# Nanobody substitutions against a bacterial GIY-YIG nuclease family protein

The target, a GIY-YIG nuclease family protein: MARAFYVYILASETRELYVGITNNLARRLVQHRDGTDPYRYVFRHATTRLVHVETAGEARDAIQREKQLKGWTRRRKLALIEETNPAWDDLTVAWRIL

The starting nanobody, numbered sequentially along its chain: QVQLVESGGGLVQAGGSLTLSCVASGRTSGILRMGWFRQAPGKEREFVAAILLVADLLNYADSVKGRFTISRDDAKNTVYLQMNSLKPEETAVYYCAARSLIRSRGGSRSVDYWGQGTQVTVSS

Predicted starting complex, target first:
């Protein structure tokens, strides 16, 4: 894959949300699950389900988008997730037939 | 809206290899995930492998990890399943699937599209 940056949203089972950015999504998701997340927000809220992903070609675009999403209300973040992942699938697990 | 066409199935000896291909056409811009399922006679369709297109995030059934590889060629709207070290119990019809986003009256909805399937037969 070409160099890409990802802006993503994790959710807990109670739909508590975490917005993050990375250039290596697979590695970052392992860190969140293994409890090695240096930012610690995921530990406090058990937000381990990947519910939304966006790609940016440059770090600055991804940073700007992350800041934008973090500034959104919870309602607005939920609306984005419902638009792109209405089933609320965890995008890291086996595909469940609808 | 989305059409999926598989190819590459056939007869192979146990321990052998095959590569399946799936070409997507139609409204492909809404596709979020593509993947492979298989269905042996008398059994339910089961998950094999998938790729999250936006991030190339891969997922495999435990039974195929290390032997199967999913990949894609964006220029050809094609997803591949490289199957190595095939076992007789992997005899099945293999289906390509695409999870796509569509709008509905209640908001956006996910829909799964399926190919016609390709037969893979692994002889002992």
């Amino acid at each position: 894959m070409a160099r890409a940056f990802y802006v993503y949203i994790l959710a807990s089972e109670t739909r508590e949300l975490y917005v993050g950015i990375t250039n290596n999504l697979a590695r970052r998701l392992v860190q969140h699950r293994d409890g090695t997340d240096p930012y610690r927000y995921v530990f406090r809220h058990a937000t381990t389900r990947l519910v939304h992903v966006e790609t940016a070609g440059e770090a600055r675009d991804a940073i700007q988008r992350e800041k934008q999403l973090k500034g959104w209300t919870r309602r607005r973040k939920l609306a984005l997730i419902e638009e792109t992942n209405p089933a609320w699938d965890d995008l890291t697990v086996a595909w469940r037939i609808l | 809206q989305v059409q999926l066409v598989e190819s590459g199935g056939g007869l192979v000896q146990a321990g052998g290899s095959l590569t399946l291909s799936c070409v997507a056409s139609g409204r492909t811009s809404g596709i979020l995930r593509m993947g492979w399922f298989r269905q042996a006679p008398g059994k339910e369709r089961e998950f094999v492998a998938a790729i999250l297109l936006v991030a190339d995030l891969l997922n495999y059934a435990d039974s195929v990890k290390g032997r199967f590889t999913i990949s894609r060629d964006d220029a050809k709207n094609t997803v591949y399943l490289q199957m190595n070290s095939l076992k007789p119990e992997e005899t099945a019809v293999y289906y390509c699937a695409a999870r796509s986003l569509i709008r509905s009256r209640g908001g956006s909805r996910s829909v799964d599209y399926w190919g016609q399937g390709t037969q893979v037969t692994v002889s002992s």

All structures and effects here come from comparing computed predictions, and none has been measured.

1. Would Arg33Gly + Arg103Ser give a better predicted binder than the starting design? No, a far worse one, with no reliable pose. The nanobody's Arg33, in CDR1, lies against target Trp95 and hydrogen-bonds to the backbone of target Val93, while Arg103 in CDR3 forms a salt bridge with target Glu83. Glycine has no side chain and serine no charge, so either loss could be responsible.

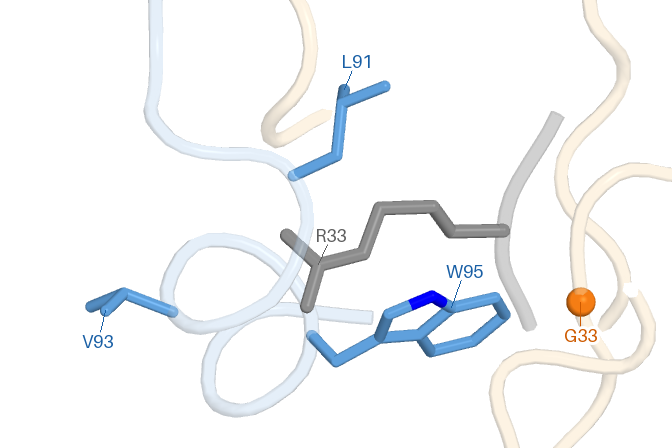
Arg33Gly beside target Leu91, Val93 and Trp95, with the old side chain in gray, the new in orange and target residues in blue. Here and below, any dashes link polar atoms that lie close in one sampled model; some don't hold up in repeat predictions, and the text doesn't count them.

2. Is Arg33Lys + Arg109Lys harmful or helpful to the modelled complex? Neither; it is roughly neutral, and the starting design remains the working design. Lys33 still rests on target Trp95 but lacks the hydrogen bond to Val93. In CDR3, position 109 trades a glancing contact with target Pro86 for equally light ones with Glu83 and Thr84. The pose shifts, moving CDR2's Leu52 from target Leu91 to Thr92, and its Val54 from Val53 to Tyr6 and Leu25. A long, positive side chain may be enough at 33, although the new contacts could be compensating.

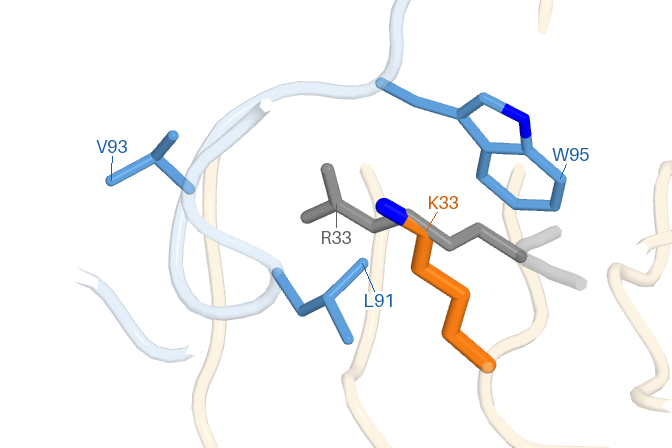
Arg33Lys with target Leu91, Val93 and Trp95.

3. Is predicted binding preserved, improved or reduced following Gly35Leu + Leu57Gln? Greatly reduced, and the mutant cannot be placed with confidence. Gly35 in CDR1 just brushes target Trp95, where a leucine may not fit. Leu57 in CDR2 nestles against Ala26 and Leu29 of a target helix and against Thr92, a largely nonpolar patch that could suit glutamine poorly. This pair cannot separate the two explanations.

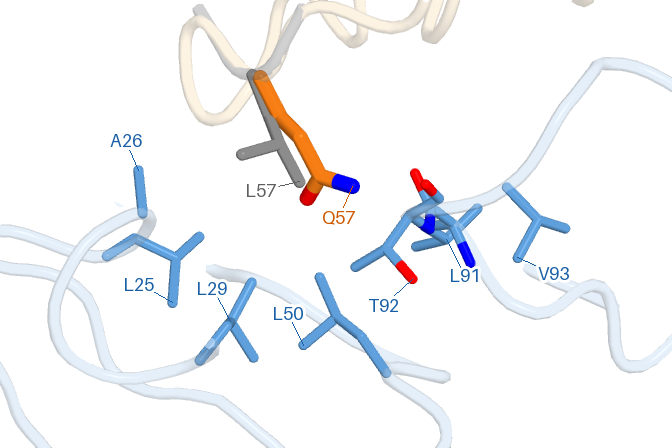
Leu57Gln laid onto the earlier pose, among target residues including Ala26, Leu29 and Thr92.

4. If Asn59Arg + Ser108Ala were made, would predicted binding suffer? Yes, severely, with no dependable pose remaining. Asn59 in CDR2 touches target Thr92 and Val93 and hydrogen-bonds to the Thr92 backbone. Ser108 in CDR3 sits against target Glu83 and bonds to its backbone. Arginine may be too long for the first site, and alanine has no hydroxyl to offer the second, but neither is tested alone.

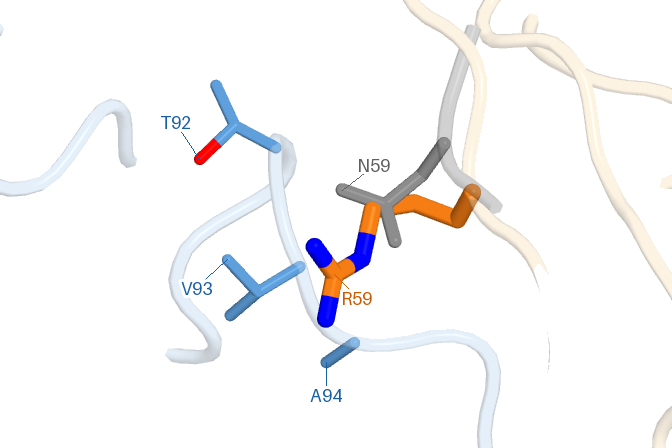
Asn59Arg with target Thr92, Val93 and Ala94.

5. How would you characterise the effect of Arg109Glu + Ser110Tyr? Strongly unfavourable: predicted binding suffers and the pose becomes uncertain. Both original CDR3 residues only graze target Pro86, with Ser110 also skimming Leu98, so lost contacts hardly explain the result. Glutamate might be repelled by the target's acidic Glu83, or tyrosine might be too bulky here.

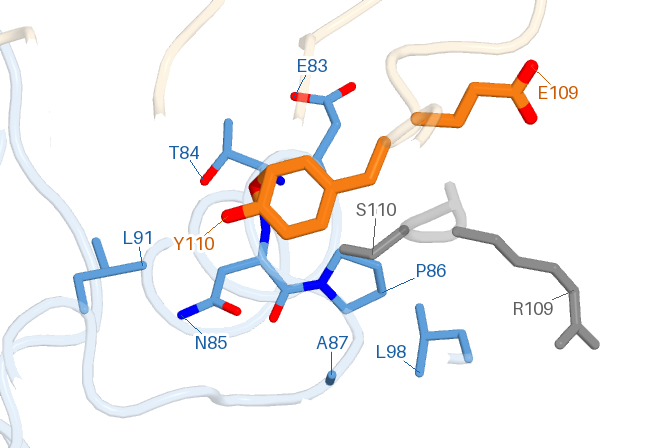
Arg109Glu + Ser110Tyr with target residues including Glu83, Pro86 and Leu98.

6. What is the likely effect of Leu57Phe + Asp112Gln? A large predicted loss in binding, with no convincing pose. Phenylalanine keeps position 57 hydrophobic, but its rigid ring may not fit where leucine meets target Ala26, Leu29 and Thr92. Asp112 in CDR3 hydrogen-bonds to target Trp95 and lies against it and Leu98. The longer, uncharged glutamine could upset that arrangement, so either substitution may be at fault.

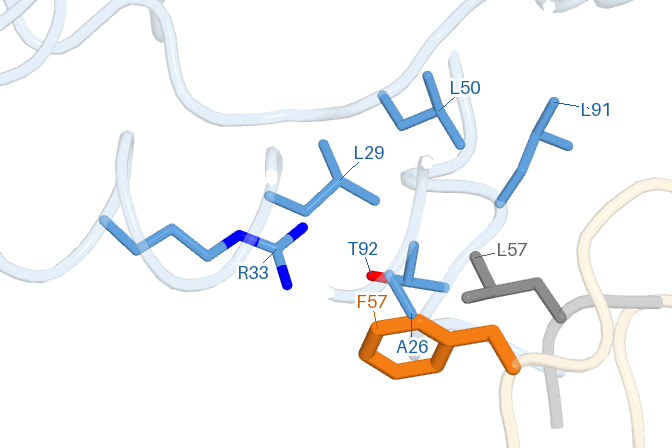
Leu57Phe with target residues including Ala26, Leu29 and Thr92.

7. Would Gly35Gln + Leu52Ile give a better predicted binder than the working design? No, a much worse one, whose position on the target is unresolved. Glutamine adds bulk where glycine sits at the edge of target Trp95. Leu52 in CDR2 leans on target Leu91, and isoleucine, though just as hydrophobic, branches closer to the backbone. Crowding at either position is plausible.

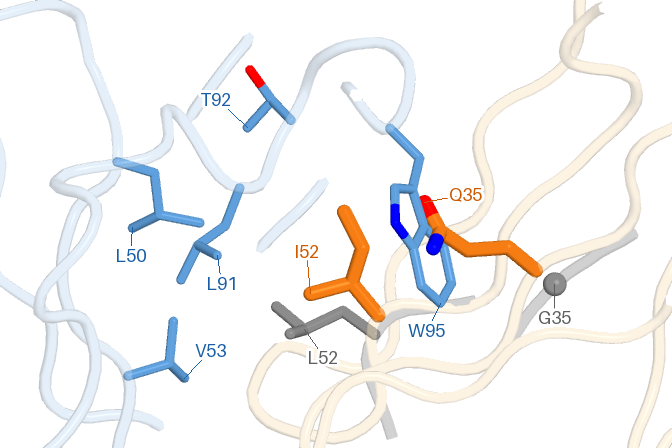
Gly35Gln + Leu52Ile laid onto the earlier pose, with target residues including Leu91 and Trp95.

8. Is Gly35Leu on its own harmful or helpful to the modelled complex? Very harmful, and again no trustworthy pose emerges. Glycine makes only faint contact with target Trp95, so its value probably lies in the room it leaves for that ring or for neighbouring nanobody side chains. This fits the glutamine mutant too. Because Gly35Leu is enough to cause a large loss, mutant 3 says little about Leu57Gln.

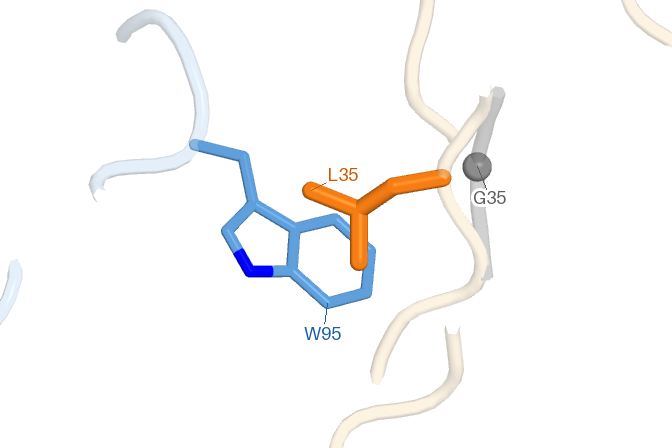
Gly35Leu laid onto the earlier pose, beside target Trp95.

9. Is predicted binding preserved, improved or reduced following Arg99Tyr + Leu101Asn? Sharply reduced, leaving no credible pose. Arg99 in CDR3 forms a salt bridge with target Asp89, hydrogen-bonds to the backbone of target Arg96, and lies along Trp95 and Leu98. Tyrosine could supply surface for packing but not the charge. Asparagine also puts a polar group where Leu101 meets target Thr84, so the blame cannot be assigned.

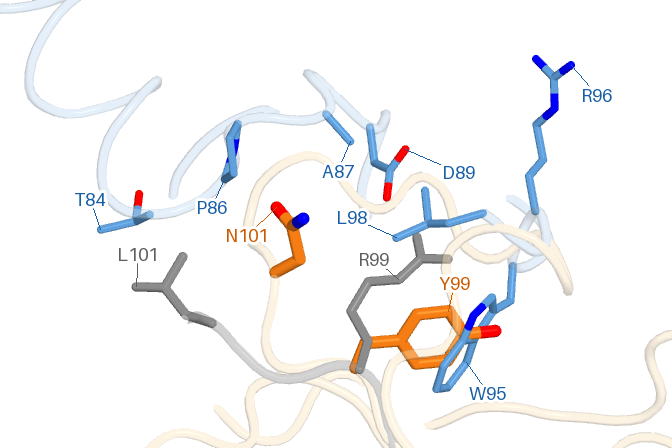
Arg99Tyr + Leu101Asn laid onto the earlier pose, with target residues including Thr84, Asp89 and Trp95.

10. If Ala55Asp + Ser108Thr were made, would predicted binding suffer? Yes, heavily, and the mutant has no well-defined pose. Ala55 in CDR2 sits against Tyr6 on a target strand, where a charged carboxylate could be costly to bury. Threonine retains a hydroxyl that might bond to the target's Glu83 backbone as Ser108 does, but its branching could alter the loop. Either may contribute.

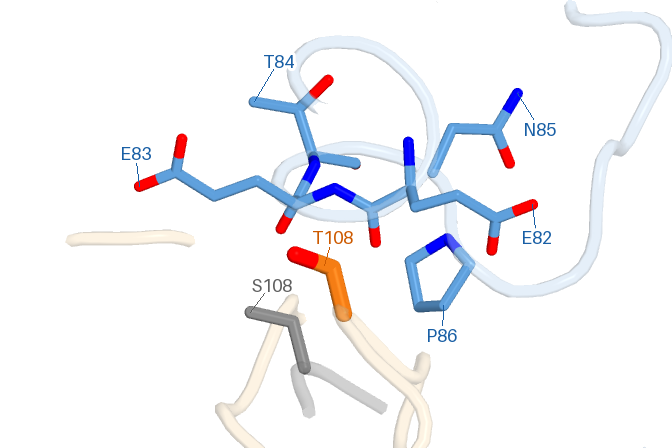
Ser108Thr laid onto the earlier pose, with target residues including Glu82, Glu83 and Pro86.

11. How would you characterise the effect of Leu32Gln + Ser108His? Favourable: predicted binding improves, and this mutant becomes the working design. In CDR1, Leu32 hardly reaches target Thr84, whereas the amide-bearing Gln32 hydrogen-bonds to its backbone. His108 keeps serine's contact and backbone bond with target Glu83, so a larger residue can fit here. The new bond may explain the gain, though it is not isolated. The improvement comes despite Ala50 losing contact with target Trp95 and Arg103 losing its salt bridge to Glu83.

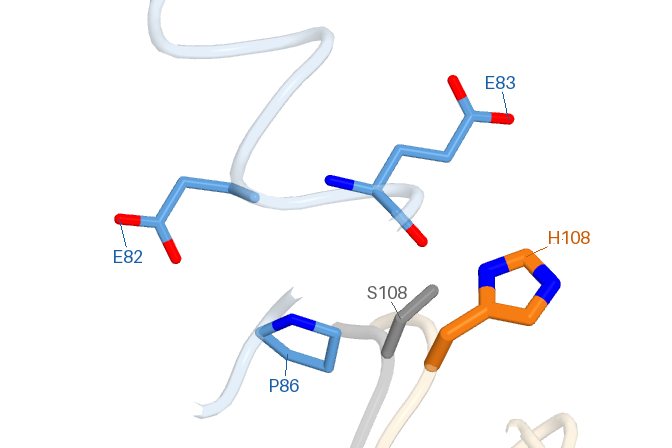
Ser108His with target Glu82, Glu83 and Pro86.

12. What is the likely effect of Leu58Thr + His108Arg? A predicted gain in binding, so both substitutions join the working design. Position 58 in CDR2 has no steady target contact before or after. Arg108 gives up histidine's backbone bond and only brushes target Glu83 and Pro86, while Asn59 gains contact with target Thr92. These contacts do not readily explain the gain. Positive charge near Glu83 might help, as might a subtle adjustment of CDR2.

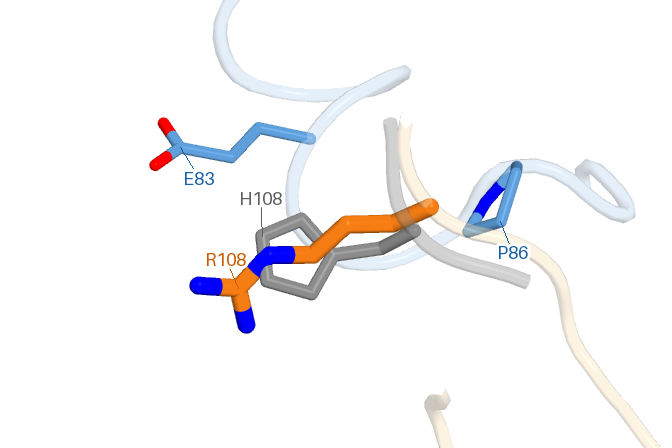
His108Arg with target Glu83 and Pro86.

13. Would Gln32Leu + Ala98Met give a better predicted binder than the working design? No, a far worse one. Restoring leucine at 32 replaces the hydrogen bond to the target's Thr84 backbone with a slight touch. Met98 in CDR3 makes no more contact with target Trp95 than alanine does, and the nanobody's Asp112 loses a bond to the backbone of target Leu98. Methionine's bulk may disturb CDR3, but its effect cannot be separated from that of the reversion.

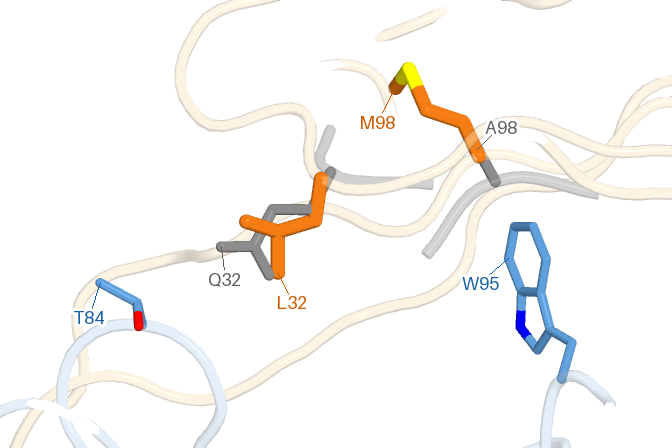
Gln32Leu + Ala98Met with target Thr84 and Trp95.

14. Is Arg33Val + Leu57Val harmful or helpful to the modelled complex? Very harmful, with no pose that can be relied on. In the working design, Arg33 lies against target Leu91 and Trp95 and bonds to the Val93 backbone, while Leu57 meets Ala26, Leu29 and Thr92. Valine shortens both side chains and removes the charge at 33. The result fits a need for length or charge there, as the glycine and lysine mutants suggest, though Leu57Val could also be responsible.

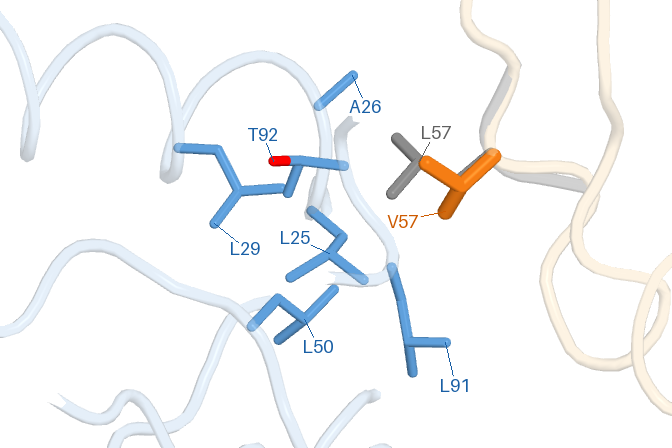
Leu57Val laid onto the earlier pose, among target residues including Ala26, Leu29 and Thr92.

15. Is predicted binding preserved, improved or reduced following Leu101Ala? Improved, and the substitution is carried forward. Alanine keeps leucine's contacts with target Thr84 and Pro86. Elsewhere, Arg33 gains a salt bridge with target Asp89, and Arg108 a hydrogen bond to the Glu83 backbone. Gln32 loses its bond to target Thr84 and settles against Leu91, so that bond appears dispensable. A small nonpolar side chain at 101 probably lets the surrounding loops seat better.

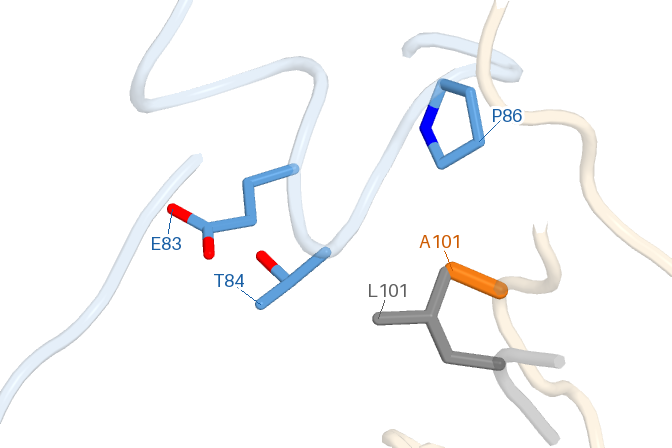
Leu101Ala with target Glu83, Thr84 and Pro86.

16. If Arg99Trp were made, would predicted binding suffer? Yes, greatly; no convincing pose is found, and the working design is unchanged. Tryptophan cannot reproduce arginine's salt bridge with target Asp89, and its rigid rings may neither fit beside Trp95 and Leu98 nor preserve the bond to the target's Arg96 backbone. This single substitution suggests that position 99 needs charge and flexible reach, consistent with the earlier tyrosine mutant.

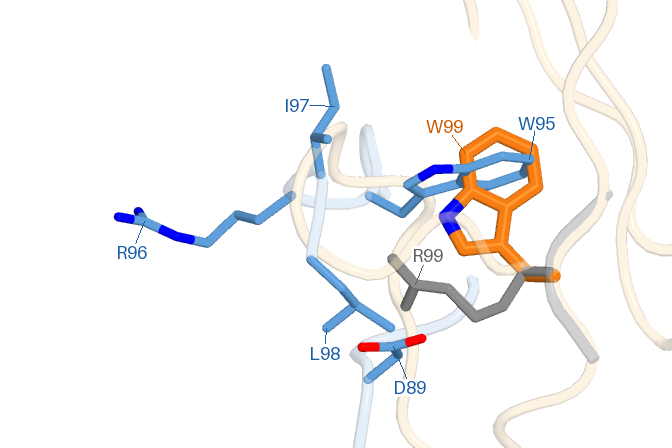
Arg99Trp laid onto the earlier pose, with target Asp89, Trp95, Arg96, Ile97 and Leu98.

The best design overall is mutant 15, which differs from the start by Leu32Gln + Leu58Thr + Leu101Ala + Ser108Arg. It is predicted to bind far better than the starting nanobody, with a confidently modelled interface.

Its sequence: QVQLVESGGGLVQAGGSLTLSCVASGRTSGIQRMGWFRQAPGKEREFVAAILLVADLTNYADSVKGRFTISRDDAKNTVYLQMNSLKPEETAVYYCAARSAIRSRGGRRSVDYWGQGTQVTVSS

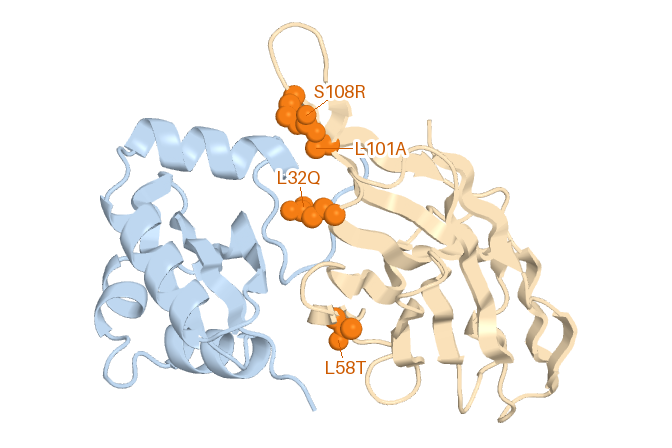
The whole final complex, with the target in pale blue, the nanobody in pale orange and the side chains that differ from the start as orange spheres.

The predictions favour a binder that wraps the target's C-terminal loop, especially Trp95. The nanobody's Arg33, Phe37, Ala50, Ala97 and Arg99 surround that tryptophan, with glycine at 35 apparently leaving room. Framework residues Phe37, Arg45 and Trp114 cover target Ile97, and Asp112 holds target Leu98, although the framework positions are untested.

Long, positive side chains are favoured facing the target's acidic residues: Arg33 and Arg99 at Asp89, and Arg108 near Glu83. The evidence is firmest for 99, and lysine appears tolerable at 33. Alanine is preferred to leucine at 101, against target Thr84 and Pro86. Gln32 and Thr58 belong to improved mutants, but neither is tested alone. In CDR2, the best design keeps aliphatic Leu52, Val54, Ala55 and Leu57 against the target's strands, helix and Leu91, with Asn59 beside Thr92 and Val93.

The clearest things to avoid are bulk at 35 and an aromatic replacement for Arg99. Paired substitutions also argue, less directly, against short side chains at 33, replacing Leu57 or Asn59, adding negative charge at 55 or 109, and enlarging 98 or 110.